The target is the toxin HicA from Chloroflexota: MTGLPPLKVREVVKGLQTLGFEKIRQKGGHAIFHHQDCRRALIPIHPAKTVSPYLLSDILKHLEIEENEFLRAAGRR

The starting antibody Fv, with each chain numbered sequentially, is: VH: QVQLQESGPGLVKPSETLSLTCTVSGFPVSKARMHWVRQAPGKGLEWLGVISPELDTNYNTPFTSRLTISVDTSKNQFSLKLSSVTAADTAVYYCARARGSSLDHWGQGTLVTVSS VL: EIVLTQSPDFQSVTPKEKVTITCRASQSVNILLHWYQQKPDQSPKLLIKHTSTLLSGIPSRFSGSGSGTDFTLTINSLEAEDAATYYCQQLFRSPNTFGQGTKLEIK

Predicted structure:
């Protein structure tokens, strides 16, 4: 489906924060990240868990973020 | 192809409302994140605000009380209204589509002069 | 508000020379720094996003570098068509801000 590896939750959060997203709310096992251009993402935040490549790919498409750009922002490239 | 075209009156009187429309072709406005940016003659670029497909807005601080950005999906258009204008609002106004955090498509721009 | 300060404001340059334009942010924007070219009587055109990523169709003589607060746009071997005003822009923190612009003219 995608060329993304599984990323740990902390790596996804790092990538989003590098690209200007901030956590604005936590709701159960998810965090809502918001960008000043009004993009939003809902991220599962179970400690020590990975975000599936399938889910992350869908999030990045919604946010209009290219996968290689995100991997650089997350510290994986 | 994606095209953006600003339109509206070129002259607006002080204290009145500046009203502009951005007509979009090549994609539906219901999926667009739109920014408005202006440029006073001979000056740099000034960001005004953004509207999301979910209709959330964020306006630049000096404009929060005067600026409204809206969308009309039936006409595939974005609109800008800026109330209580002064000569300081004279500028070329651009609509621009975002791709992520950058503005990858810009309209041609329309000059609005605020003069009595 | 994050202020972006460009240097120089103006430069007269000879074709084939290397040109360097700097953009300094008043606080870190990580890599979210973009560069635009605006030719006379035209709208801005996105050249580089995220510090160093060239947009499709942009000549390879353009490059960008930097991180945090200090950023550079480089034109290796300037061509006459590159006469324009160049702006940096950040959208890391609200509000979206642009640098004041750097105007390049051909000698």
């Amino acid at each position: 489906m995608t060329g993304l590896p599984p990323l740990k939750v902390r790596e996804v959060v790092k990538g989003l924060q590098t690209l200007g997203f901030e956590k604005i709310r936590q709701k159960g096992g998810h965090a809502i990240f918001h960008h000043q251009d009004c993009r939003r993402a809902l991220i599962p935040i179970h400690p020590a868990k990975t975000v599936s490549p399938y889910l992350l790919s869908d999030i990045l498409k919604h946010l209009e973020i290219e996968e290689n750009e995100f991997l650089r922002a997350a510290g994986r490239r | 192809q994606v095209q953006l075209q600003e339109s509206g009156p070129g002259l607006v009187k002080p204290s009145e409302t500046l009203s502009l429309t951005c007509t979009v072709s090549g994609f539906p406005v219901s999926k667009a994140r739109m920014h408005w940016v202006r440029q006073a003659p001979g000056k740099g670029l000034e960001w005004l605000g953004v509207i999301s497909p979910e209709l959330d807005t964020n306006y630049n601080t000096p404009f929060t009380s005067r600026l409204t950005i809206s969308v009309d999906t039936s006409k595939n258009q974005f609109s800008l209204k800026l109330s209580s204008v002064t000569a300081a609002d004279t500028a070329v106004y651009y609509c621009a589509r975002a791709r992520g955090s950058s503005l990858d498509h810009w309209g041609q721009g329309t000059l609005v002069t605020v003069s009595s | 508000e994050i202020v972006l300060t460009q240097s120089p404001d103006f430069q007269s340059v000879t074709p084939k020379e290397k040109v360097t334009i700097t953009c300094r942010a008043s606080q870190s924007v990580n890599i979210l720094l973009h560069w635009y070219q605006q030719k006379p009587d035209q709208s801005p055109k996105l050249l580089i996003k995220h510090t160093s990523t060239l947009l499709s169709g942009i000549p390879s003589r353009f490059s960008g570098s930097g991180s945090g607060t200090d950023f550079t746009l480089t034109i290796n071997s300037l061509e006459a068509e590159d006469a324009a005003t160049y702006y940096c822009q950040q959208l890391f923190r609200s509000p979206n801000t642009f640098g004041q612009g750097t105007k390049l003219e051909i000698k």

Everything said here about structures and binding comes from computational prediction, and none of it has been measured.

## Trial 1: VH Arg33Asp

There is reason to expect that VH Arg33Asp makes binding much weaker. In the starting design, this CDR-H1 arginine rests against target Asp37 and Arg39 and forms a salt bridge with target Glu64. The variant cannot be placed reliably on the target, but a short, acidic side chain plausibly suits those two carboxylates poorly. The starting Fv remains the working design.

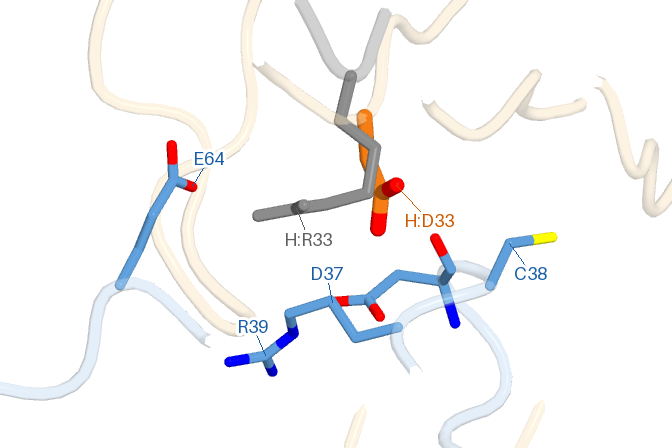
VH Arg33Asp is laid onto the earlier pose, with the old side chain gray, the new one orange, and target Asp37, Cys38, Arg39 and Glu64 blue. Each close-up shows one of several predicted models, with close polar atoms joined by dashes; a bond that most other predictions lack is treated as absent in the text.

## Trial 2: VH Arg33Lys + VL Asn30Gly

Swapped into the working design, VH Arg33Lys + VL Asn30Gly severely impairs predicted binding. Lysine keeps the positive charge, while glycine removes a CDR-L1 side chain that lies against target Thr18. No dependable pose emerges, and this trial alone cannot divide the blame. Both changes are dropped.

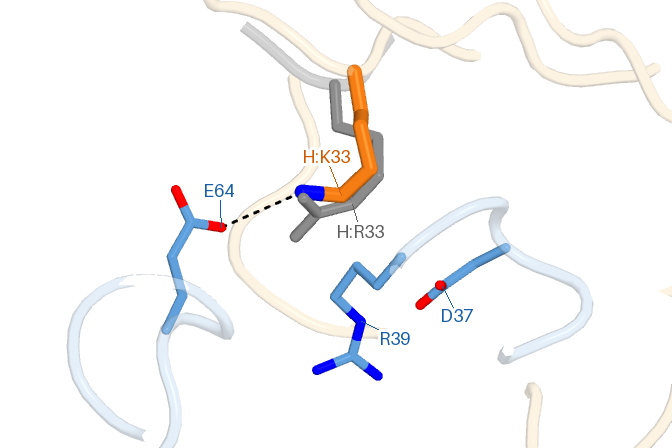
VH Arg33Lys is shown with target Asp37, Arg39 and Glu64.

## Trial 3: VH Arg33Lys

VH Arg33Lys alone probably leaves the Fv binding less tightly, going by the prediction. Lysine retains the contact with target Arg39 and the salt bridge to Glu64, but loses the packing against Asp37. Charge alone seems insufficient, and arginine stays, its flat guanidinium perhaps fitting this surface better. The loss is smaller than in trial 2, suggesting that VL Asn30Gly adds a cost there.

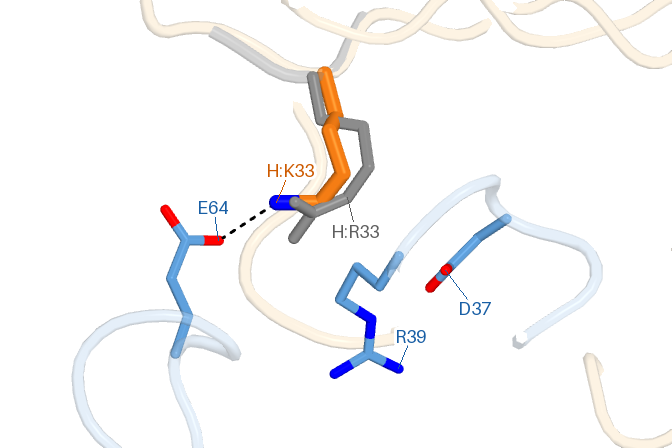
VH Arg33Lys appears beside target Asp37, Arg39 and Glu64.

## Trial 4: VL Asn96Ser

VL Asn96Ser is expected to make binding stronger. Both residues at this CDR-L3 position only graze target Gln36, and elsewhere VH Arg33 loses its salt bridge to target Glu64, so the contacts don't explain the gain. A smaller side chain may let the loop settle differently. Serine joins the working design.

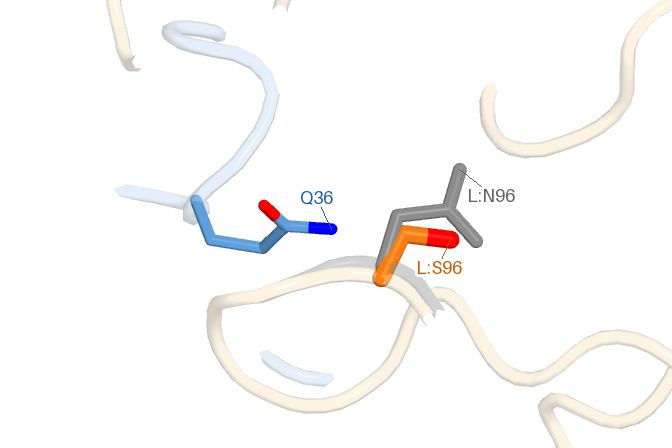
VL Asn96Ser is shown near target Gln36.

## Trial 5: VL Leu91Ala + VL Phe92His

Introduced into the working design, VL Leu91Ala + VL Phe92His hardly alters predicted binding. In CDR-L3, alanine gives up leucine's packing against target Gln36, but its backbone hydrogen-bonds to Gln36 as well as target His35. Next door, phenylalanine lies on target Gly20, whereas histidine only skims that area. The effects could be small or could cancel, and the pair is not kept.

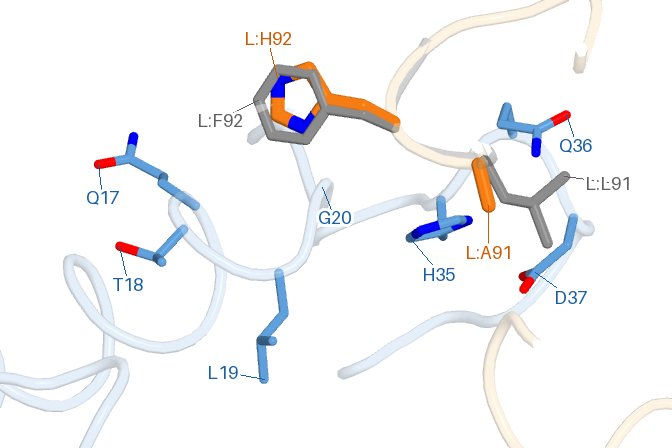
VL Leu91Ala + VL Phe92His is shown with target Gln17 through Gly20 and His35 through Asp37.

## Trial 6: VH Ser52Met

VH Ser52Met likely leaves the modelled Fv holding the target less tightly. Neither side chain at this CDR-H2 position does more than brush target Cys38. Nearby, VH Arg33 trades its hydrogen bond to the target's Asp37 backbone for salt bridges with Asp37 and Glu64, and VH Asp56 gains a hydrogen bond to target His34. Methionine's bulk may shift the fit in a way these additions cannot repay. Serine stays.

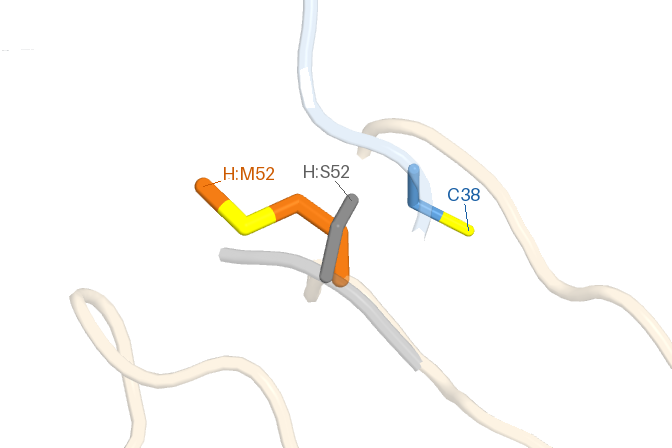
VH Ser52Met appears next to target Cys38.

## Trial 7: VH Asn58Thr + VL Arg93His

There are grounds to expect that VH Asn58Thr + VL Arg93His makes binding far weaker. In CDR-H2, threonine keeps the hydrogen bond to the backbone of target Gln36 but loses the one to its side chain. In CDR-L3, arginine hydrogen-bonds to the target's Gly20 backbone and lies against Glu22 in a salt bridge. Histidine, shorter and mostly neutral, does neither.

Among other shifts, VL Lys49 loses its salt bridge to target Glu69. The missing arginine is a reasonable suspect, but neither change is tested alone. Both are discarded.

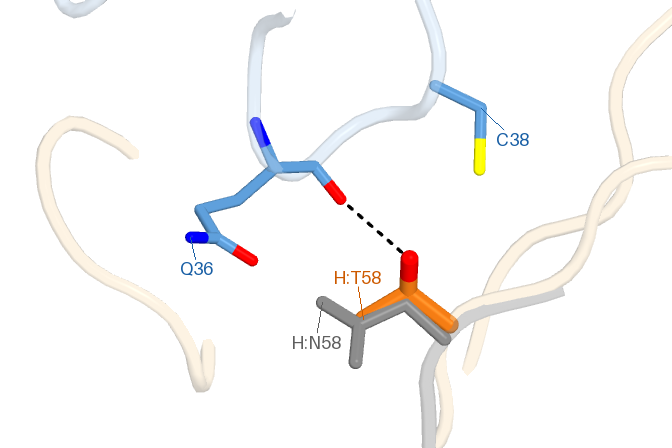
VH Asn58Thr is shown with target Gln36 and Cys38.

## Trial 8: VL Leu32Val + VL Ser94Arg

Swapped into the working design, VL Leu32Val + VL Ser94Arg boosts predicted binding. Each position keeps its partner: target Leu19 for the CDR-L1 valine, and target Gln36 for the CDR-L3 arginine. New packing appears between VL Phe92 and target Leu19, and between VH Asn58 and target Cys38. This suggests a snugger overall fit, though neither change can take sole credit. Both are carried forward.

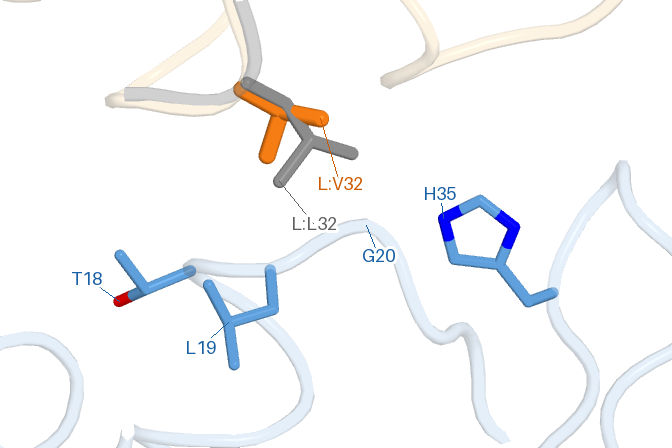
VL Leu32Val is shown among target Thr18, Leu19, Gly20 and His35.

## Trial 9: VH Asp56Glu

By the prediction, VH Asp56Glu probably leaves the Fv binding about as tightly. The CDR-H2 aspartate touches target Cys38 and forms a salt bridge with target Arg40. The longer glutamate preserves both and also reaches target His34, adding packing and a hydrogen bond. Its extra flexibility may offset those contacts. The working design keeps aspartate.

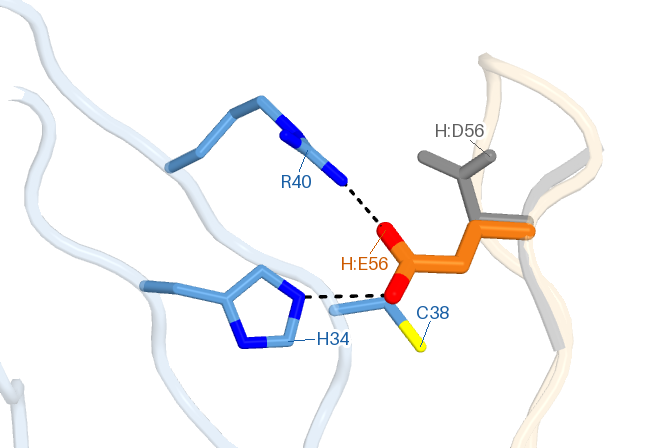
VH Asp56Glu appears with target His34, Cys38 and Arg40.

## Trial 10: VH Val50Arg

VH Val50Arg can be expected to weaken binding. Like valine, arginine at this CDR-H2 position sits against target Asp37, and it adds a hydrogen bond to the target's Gln36 backbone. The backbone of VL Arg94 also gains a bond to Gln36.

However, VH Asn58 loses its own bond to the Gln36 backbone, and VH Arg33 loses its packing and hydrogen bond with Asp37. A second long cation seems to displace well-placed neighbours, and valine is retained.

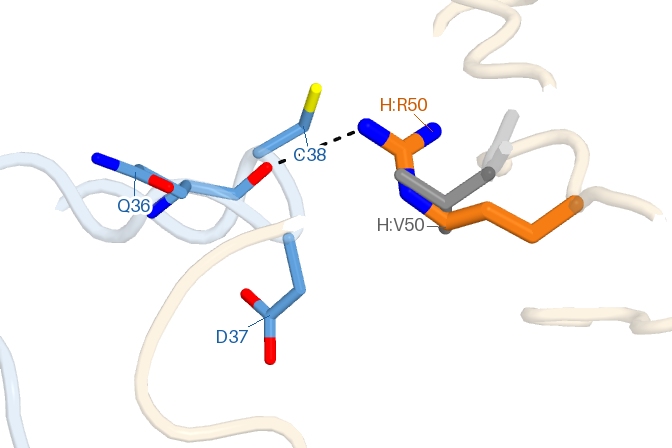
VH Val50Arg is shown against target Gln36, Asp37 and Cys38.

## Trial 11: VL Leu91Ala

Placed in the working design on its own, VL Leu91Ala improves computed binding. Leucine's packing against target Gln36 and Asp37 disappears, and the position's backbone hydrogen bond moves from target His35 to Gln36. This polar patch may be better served by a backbone contact without hydrophobic bulk.

Alanine is carried forward. VL Phe92His might mask its benefit in trial 5, although the background also differs at VL positions 32 and 94.

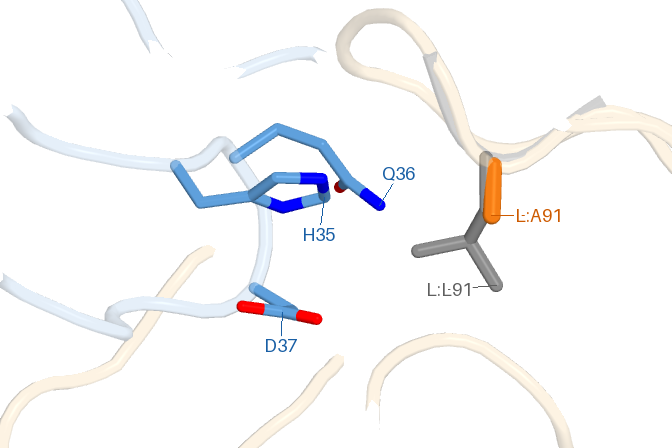
VL Leu91Ala is shown with target His35, Gln36 and Asp37.

## Trial 12: VH Ala98Gly

VH Ala98Gly probably leaves the modelled complex about as tight as before. Alanine and glycine at this CDR-H3 position both make only marginal contact with target Glu64, so the methyl group appears to contribute little. The change is not adopted.

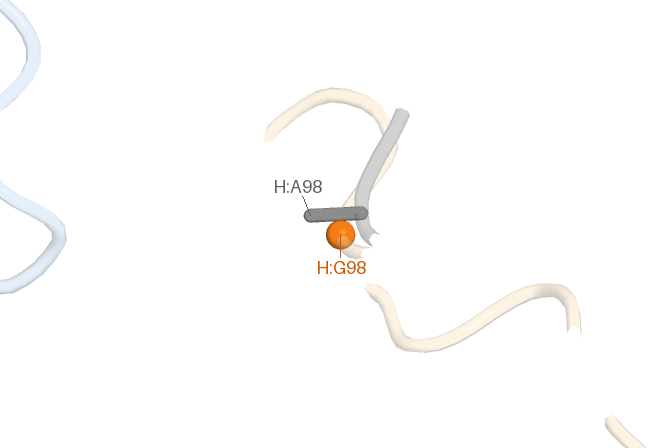
VH Ala98Gly is shown with no target residue close enough to draw.

## Trial 13: VL Arg94Tyr

There is reason to expect that VL Arg94Tyr makes binding neither appreciably stronger nor weaker. Tyrosine leans on target Gln36 as arginine does, suggesting that a positive charge is unnecessary here. VH Asn58 loses its packing with target Cys38, and VL Ala91 its backbone bond to Gln36, without evident cost. Arginine stays.

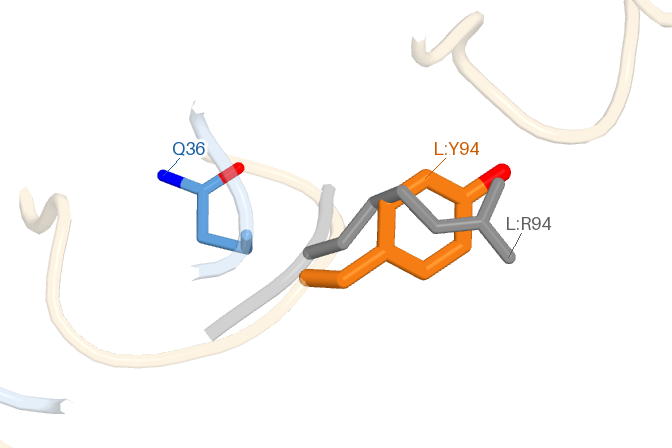
VL Arg94Tyr appears beside target Gln36.

## Trial 14: VH Asp56Val

Swapped into the working design, VH Asp56Val leaves predicted binding essentially unchanged. Valine still meets target Cys38 but cannot form the salt bridge with target Arg40. Together with trial 9, this suggests the bridge is dispensable, perhaps because stripping water from the charges costs about what pairing them returns. Aspartate is retained.

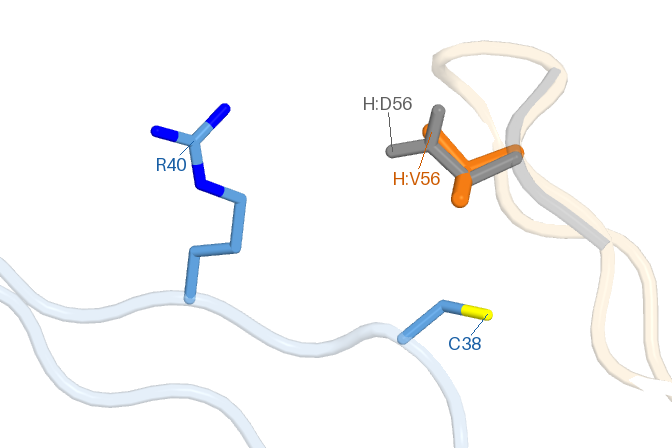
VH Asp56Val is shown with target Cys38 and Arg40.

## Trial 15: VH Ser101Gly

VH Ser101Gly likely leaves the Fv binding about as tightly in the model. The CDR-H3 serine has only glancing contact with target His35, Asp37 and Arg39, and glycine with the latter two. VL Asn30 gains a hydrogen bond to the target's Thr18 backbone, to no clear advantage. The working design keeps serine.

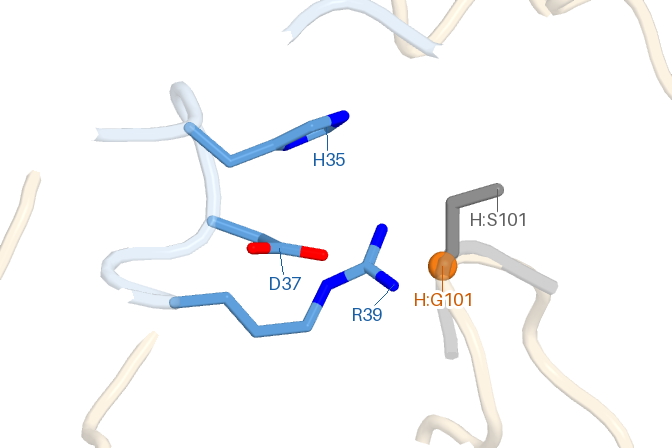
VH Ser101Gly appears near target His35, Asp37 and Arg39.

The best design overall comes from trial 11. It carries VL Leu32Val + VL Leu91Ala + VL Ser94Arg + VL Asn96Ser, has a confidently modelled interface, and is predicted to bind far better than the start.

Its sequence is: VH: QVQLQESGPGLVKPSETLSLTCTVSGFPVSKARMHWVRQAPGKGLEWLGVISPELDTNYNTPFTSRLTISVDTSKNQFSLKLSSVTAADTAVYYCARARGSSLDHWGQGTLVTVSS VL: EIVLTQSPDFQSVTPKEKVTITCRASQSVNIVLHWYQQKPDQSPKLLIKHTSTLLSGIPSRFSGSGSGTDFTLTINSLEAEDAATYYCQQAFRRPSTFGQGTKLEIK

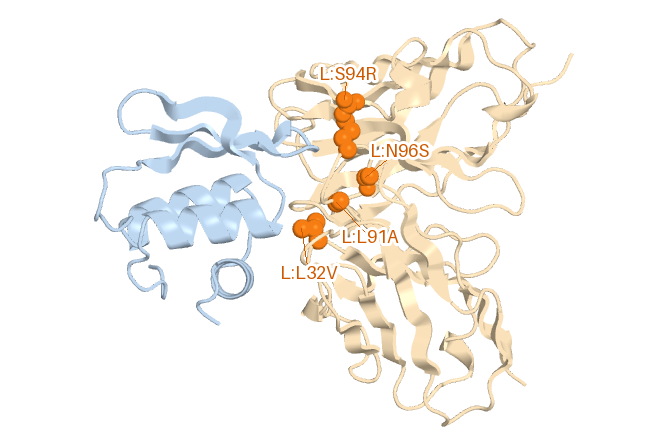
The whole complex shows the target in pale blue and the Fv in pale orange, with side chains that differ from the start as orange spheres.

Around the target's Gln36 and Asp37, the predictions favor arginine at VH 33, a compact valine at VH 50 and a hydrogen-bonding asparagine at VH 58, with small residues at VL 91 and 96. Against target Thr18, Leu19 and Gly20, the favored design presents hydrophobic VL Ile31, Val32 and Phe92, edged by VL Asn30. It meets target Glu22 with VL Arg93, Glu66 and Glu69 with VL Lys49, and Glu64 with VH Arg99 and the VH Gly100 backbone. Support for VH Asn58 and these last two groups comes only from contacts or paired changes.

VH 56, 98 and 101 and VL 94 tolerate the single substitutions tried. The predictions argue against aspartate or even lysine at VH 33, long side chains at VH 50 or 52, the pair VH Asn58Thr + VL Arg93His, and probably glycine at VL 30. Overall, they favor preserving the fit around target Gln36 and Asp37 over adding polar contacts that disturb it.